# Side-chain swaps in a minibinder against a short chain dehydrogenase

The binder covered a largely nonpolar surface on a short chain dehydrogenase from Sphingobacteriaceae, formed by one face of a helix, the neighbouring strands and loops, and the amino terminus. The 63-residue minibinder met this surface with its first and third helices.

Target sequence: MNLKNKTILITGGASGIGLEAAKQFLTLGNKVIITGRNLLKLEEAKKAYPELTIIQSDAANPQDAIALFQKVEYLGRIDILYNNVGVMSGPLNLGVASAKHFEAAENEININYLGVIQLNNLFIEMLNV

Starting binder sequence: SPLTEEERKRRIREGISALLSALQAGMSYEETERVAESYRDVSPEALAFLYQIRNTYFALAAQ

All structures and outcomes described here were computed from models of the interface, and none was measured. Each mutant carried one swap and was compared with the current lead, initially the starting binder.

## L to F at position 60

Binder L60, in the third helix, rested against target I80. With F in its place, the mutant ranked worse. The ring kept I80 and also reached target M1, so the contacts did not explain the decline.

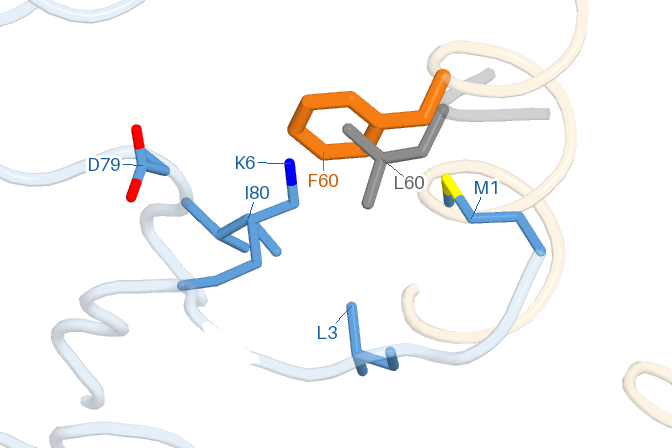
L to F at position 60 near target M1, L3 and I80, with the old side chain gray, the new one orange and target residues blue. The close-ups each come from a single predicted structure, whose polar contacts are dashed; the text counts only contacts that most of the models share.

## Q to L at position 52

Binder Q52, also in the third helix, lay against target Y82 and hydrogen-bonded to the backbone of target N83. The swap to L was predicted to be strongly deleterious. Leucine retained Y82 but could not make the hydrogen bond, a likely cause of the penalty. Binder E45 gained target S89, while binder F49 lost target I10 and binder Y57 lost its bond to target M1.

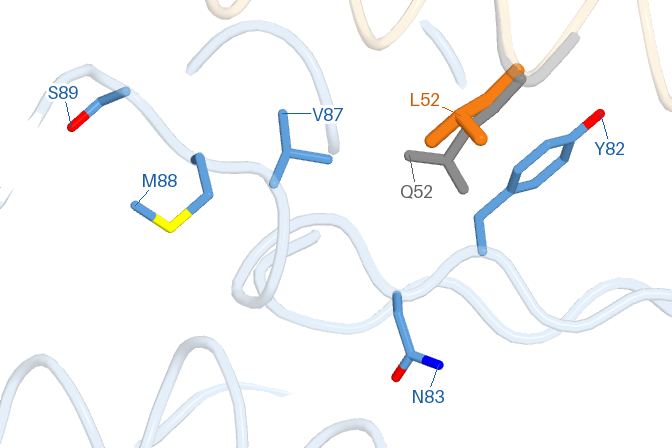
Q to L at position 52, with target Y82, N83 and V87.

## I to W at position 53

Binder I53 sat against target F25 and Y82 in the middle of the site. Replacing it with W was predicted to be very harmful. The side chain could not be placed reliably in the complex, perhaps because the indole was too large for the space beside those rings.

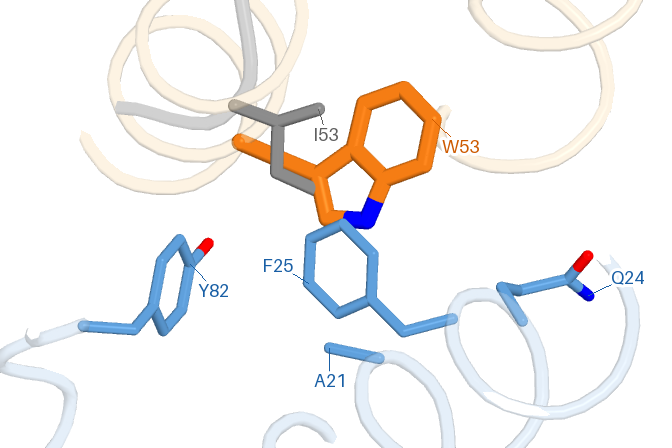
I to W at position 53, with target A21, F25 and Y82.

## Y to D at position 57

Binder Y57 covered target M1, N2 and L3 and hydrogen-bonded to the M1 backbone. The D mutant ranked far worse, and its binding geometry was uncertain. A short, negatively charged side chain may have been costly beside this partly nonpolar terminus.

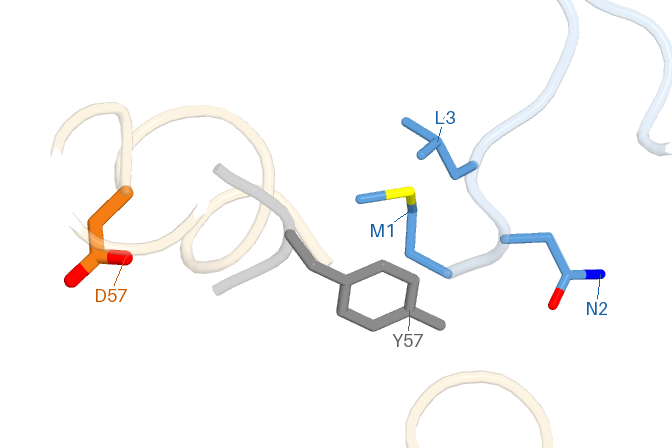
Y to D at position 57, laid onto the earlier design's pose, with target M1, N2 and L3.

## R to K at position 13

In the first helix, binder R13 touched target E20, and its backbone hydrogen-bonded to target Q24. The swap to K was predicted to be beneficial, and this mutant became the current lead. Lysine preserved both interactions and the positive charge near E20, leaving no evident structural reason for the gain.

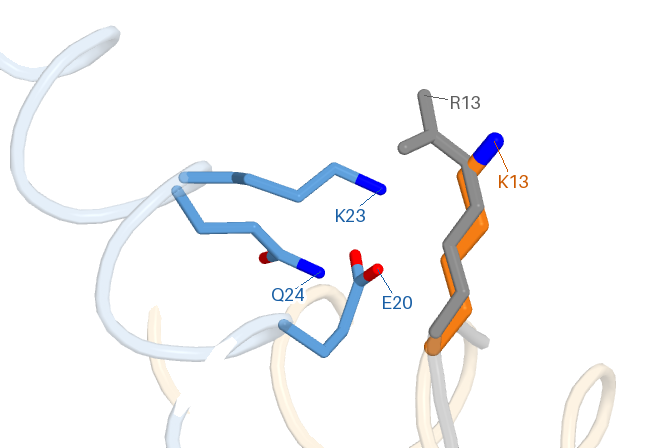
R to K at position 13, with target E20, K23 and Q24.

## F to I at position 49

Binder F49, in the third helix, nestled among target I10, I17, A21, Y82 and N84. Exchanging it for I gave a mutant that ranked much worse and had no dependable modelled arrangement. A shorter, β-branched side chain probably could not fill the space occupied by the ring.

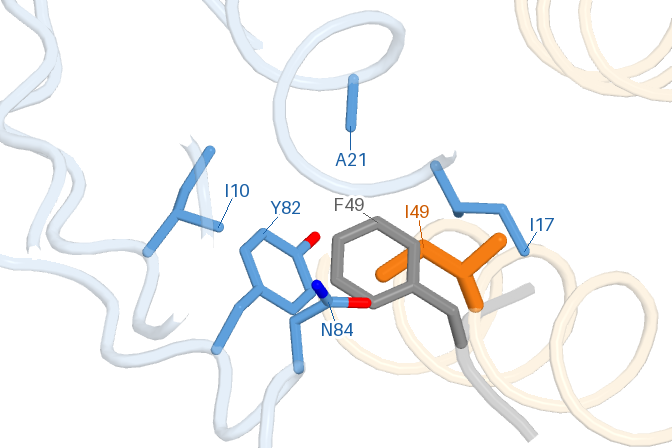
F to I at position 49, with target I10, I17, A21, Y82 and N84.

## F to L at position 49

The same ring, lodged between the target's helix and strands, was next replaced by L. This swap was predicted to be highly deleterious, and the geometry was again unresolved. Since leucine is nonpolar and branches farther from the backbone, the result suggested that hydrophobicity could not substitute for the ring's size and shape.

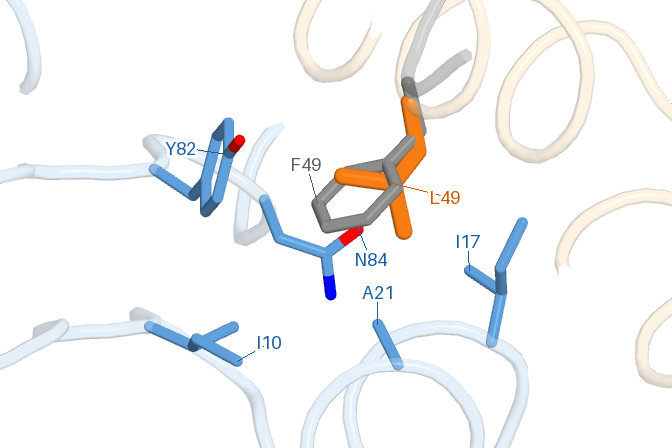
F to L at position 49, with target I10, I17, A21, Y82 and N84.

## F to H at position 49

Another mutant placed H in the pocket that binder F49 filled. It ranked worse, though less severely than the aliphatic replacements. Histidine kept target I17, reached V87 and hydrogen-bonded to N84, but gave up I10, A21 and Y82, and several contacts elsewhere shifted. A flat ring apparently offered a partial fit, while its smaller size and polarity suited the pocket less well.

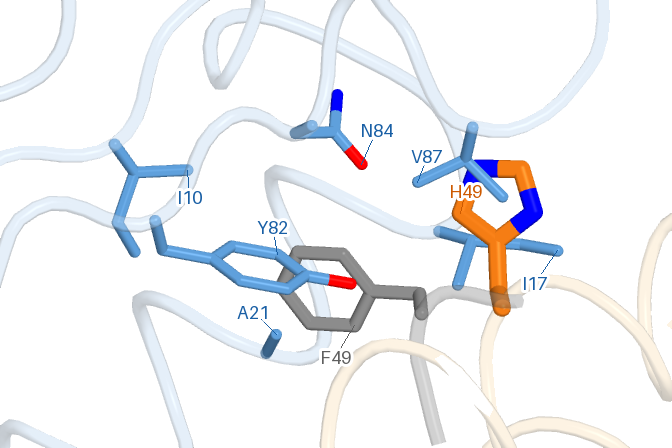
F to H at position 49, with target I17, Y82, N84 and V87.

## A to E at position 61

Near the end of the third helix, binder A61 only grazed target M1. Introducing E was predicted to be helpful, and the swap joined K13 in the current lead. The longer side chain hydrogen-bonded to target N2, plausibly adding a polar attachment at the rim.

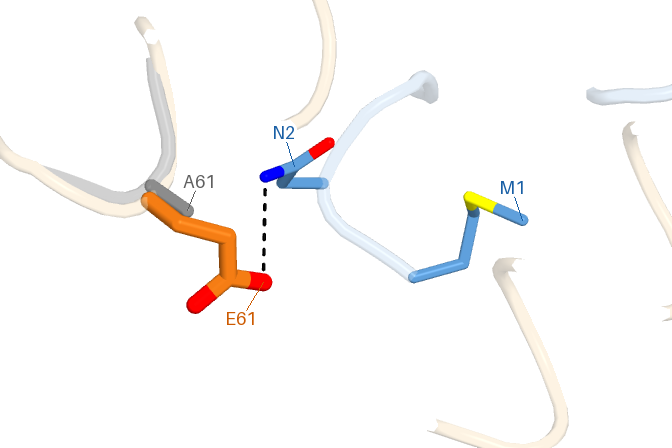
A to E at position 61, with target M1 and N2.

## E to Y at position 61

Binder E61, with its bond to target N2, was then changed to Y. The mutant ranked worse. Tyrosine lay against target M1 and L3 and bonded to the N2 backbone instead. The extra contact brought no benefit, possibly because a flexible, charged group suited this edge better than a bulky ring.

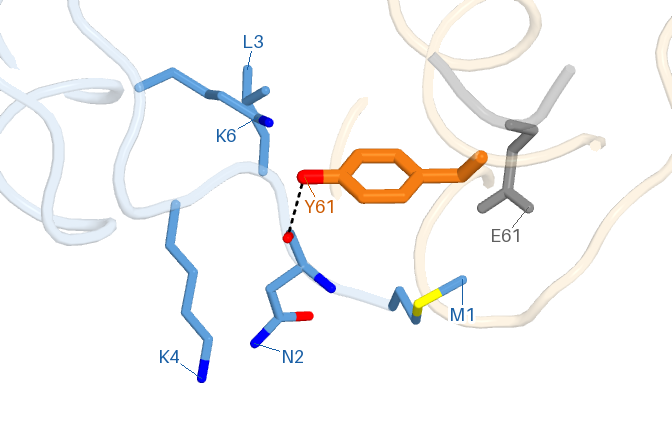
E to Y at position 61, with target M1, N2 and L3.

## Y to H at position 57

In the current lead, binder Y57 touched target M1, N2 and L3, and its backbone hydrogen-bonded to N2. The swap to H was predicted to be neutral and was not retained. Histidine merely brushed M1, while binder L20, Q24 and L60 picked up target F25, N2 and I80, respectively. These gains may have compensated, and the earlier aspartate penalty perhaps reflected charge or the absence of a ring more than lost tyrosine contacts.

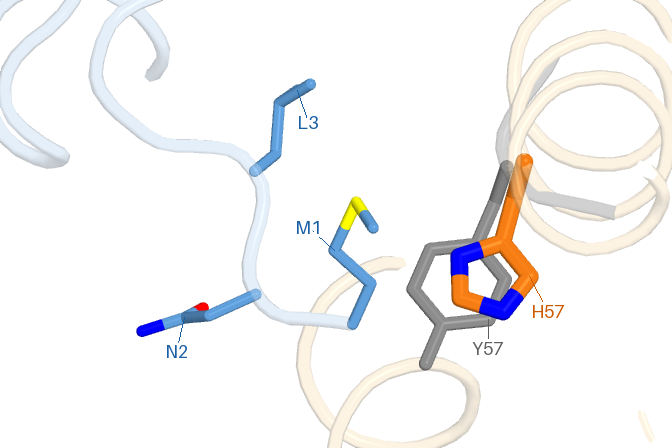
Y to H at position 57, with target M1, N2 and L3.

## L to N at position 20

Binder L20, in the first helix, met target L28. A large harmful effect was predicted for N at this position, with no trustworthy placement in the complex. An amide of similar size was probably a poor partner for the nonpolar patch around target F25 and L28.

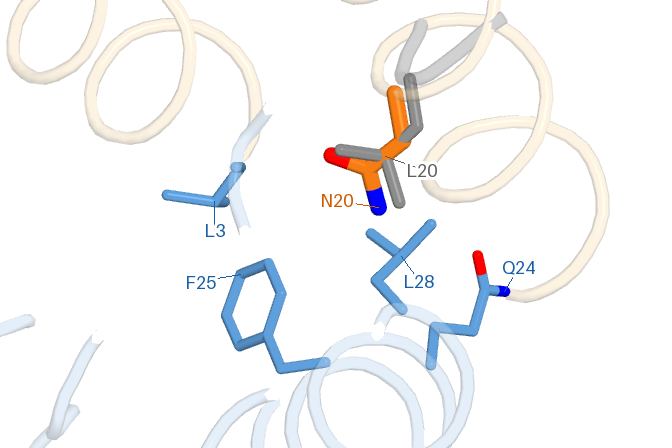
L to N at position 20, with target Q24, F25 and L28.

## I to V at position 53

Binder I53, against target F25 and Y82, was shortened to V. The swap was predicted to be deleterious. Valine held Y82 but lost F25, although binder L20 now touched that ring. Taken with the tryptophan mutant, this suggested a space best filled by a medium-sized side chain.

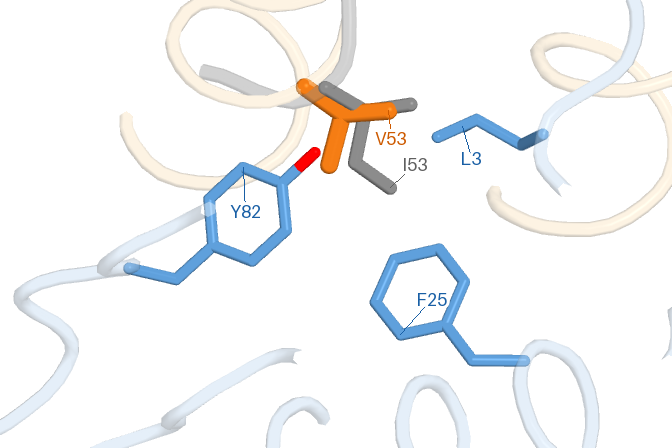
I to V at position 53, with target F25 and Y82.

## M to A at position 27

Binder M27 lay in a loop and had no persistent contact with the target. Trimming it to A was predicted to be harmless but brought no gain, so the current lead kept M. Alanine also stayed clear of the target, consistent with a position outside the interface.

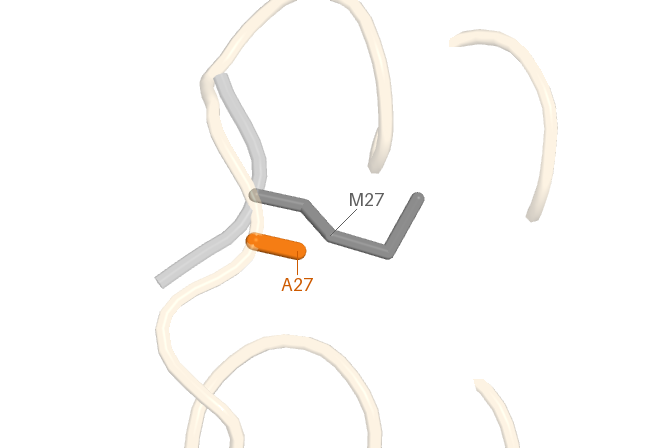
M to A at position 27, with no target residue close enough to be drawn.

## I to T at position 16

Binder I16, in the first helix, lay along target I17, E20, A21 and Q24. With T here, the mutant ranked far worse. Threonine kept E20 and Q24 but lost the nonpolar I17 and A21, which likely accounted for much of the penalty. The backbone bonds from binder K13 and S17 to target Q24 also disappeared, although the S17 side chain bonded to it instead.

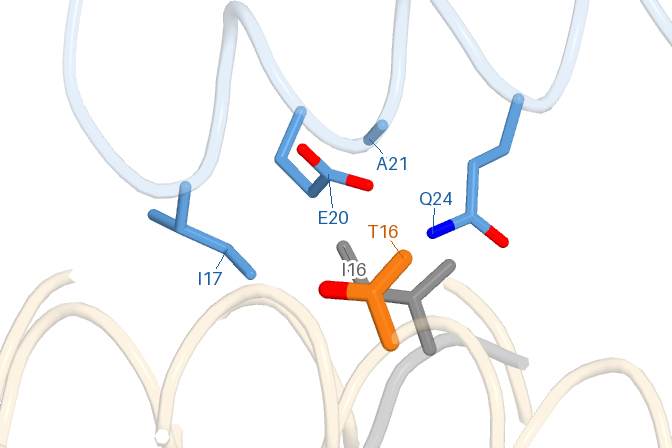
I to T at position 16, with target I17, E20, A21 and Q24.

## I to L at position 16

Binder I16, on the same stretch of target helix, was also exchanged for its isomer L. This was predicted to be harmful, though less so than threonine. Leucine retained target I17, E20 and A21 but no longer touched Q24. Nonpolar character therefore seemed to matter most, with isoleucine's branching refining the fit.

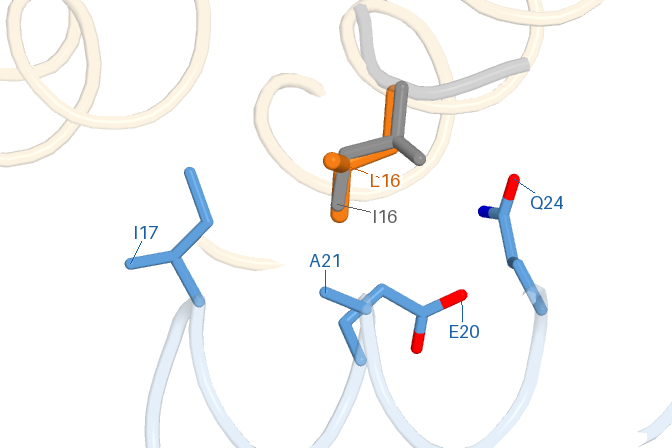
I to L at position 16, with target I17, E20, A21 and Q24.

## Q to V at position 52

Binder Q52, which touched target Y82 and bonded to the N83 backbone, was replaced by V. The mutant ranked much worse, and the model left its placement in doubt. Like leucine, valine has no side-chain hydrogen-bonding group, supporting the inference that the bond to N83 mattered.

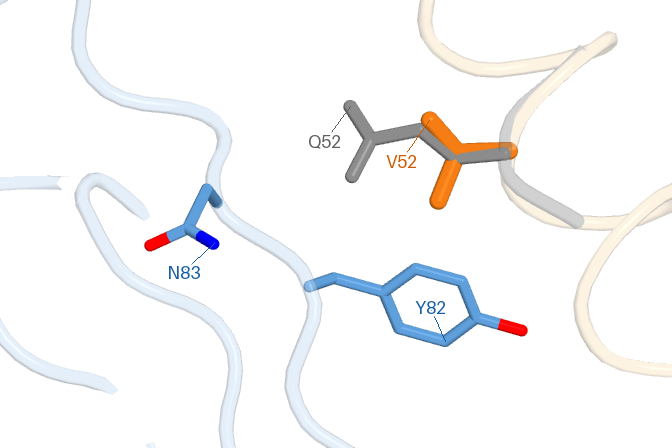
Q to V at position 52, laid onto the earlier design's pose, with target Y82 and N83.

## A to L at position 46

Binder A46, one turn before F49, made only glancing contact with target I17. The L mutant ranked better and became the current lead. Leucine settled against I17, probably extending the nonpolar core of the interface. Binder I16 lost its own contact with that residue, while binder L20 and L60 gained target F25 and I80, respectively.

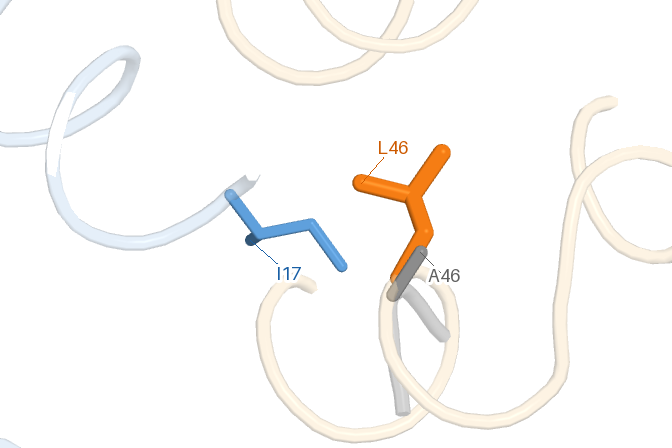
A to L at position 46, with target I17.

## The final design and the preferences of the target

The best design combined R to K at position 13, A to E at position 61 and A to L at position 46. It ranked far better than the starting binder, and its interface was predicted with confidence, although the bond from binder E61 to target N2 was no longer evident.

Final binder sequence: SPLTEEERKRRIKEGISALLSALQAGMSYEETERVAESYRDVSPELLAFLYQIRNTYFALEAQ

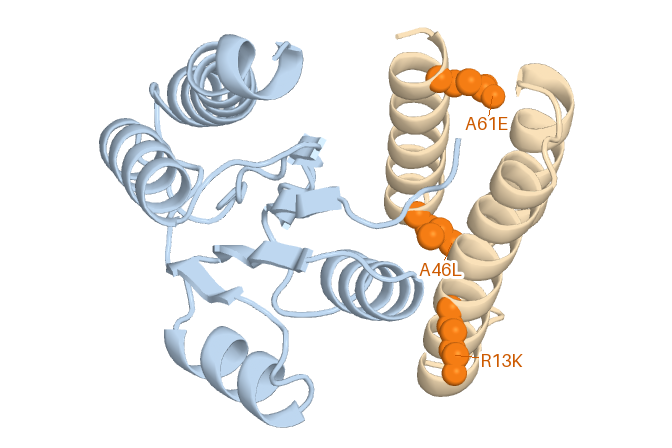
The final complex, with the target pale blue, the binder pale orange and the side chains that differ from the start as orange spheres.

The predictions favored a closely fitted nonpolar core. At binder position 49 they preferred F, in the pocket formed by target I10, I17, A21, Y82 and N84. Around it they favored I16 along the target helix, I53 against target F25 and Y82, L20 against target L28, and L46 against target I17. Among the polar positions, they favored binder Q52 for reaching the target N83 backbone, K13 beside target E20, and E61 near the target's amino terminus. Position 57 tolerated either Y or H, and loop position 27 either M or A.

The models disfavored polar replacements at binder positions 16, 20 and 49, aliphatic ones at 49 and 52, and D at 57. They also penalized a change of branching at 16, a smaller or much larger side chain at 53, and aromatic bulk at 60 or 61, where additional contact did not yield better predicted binding.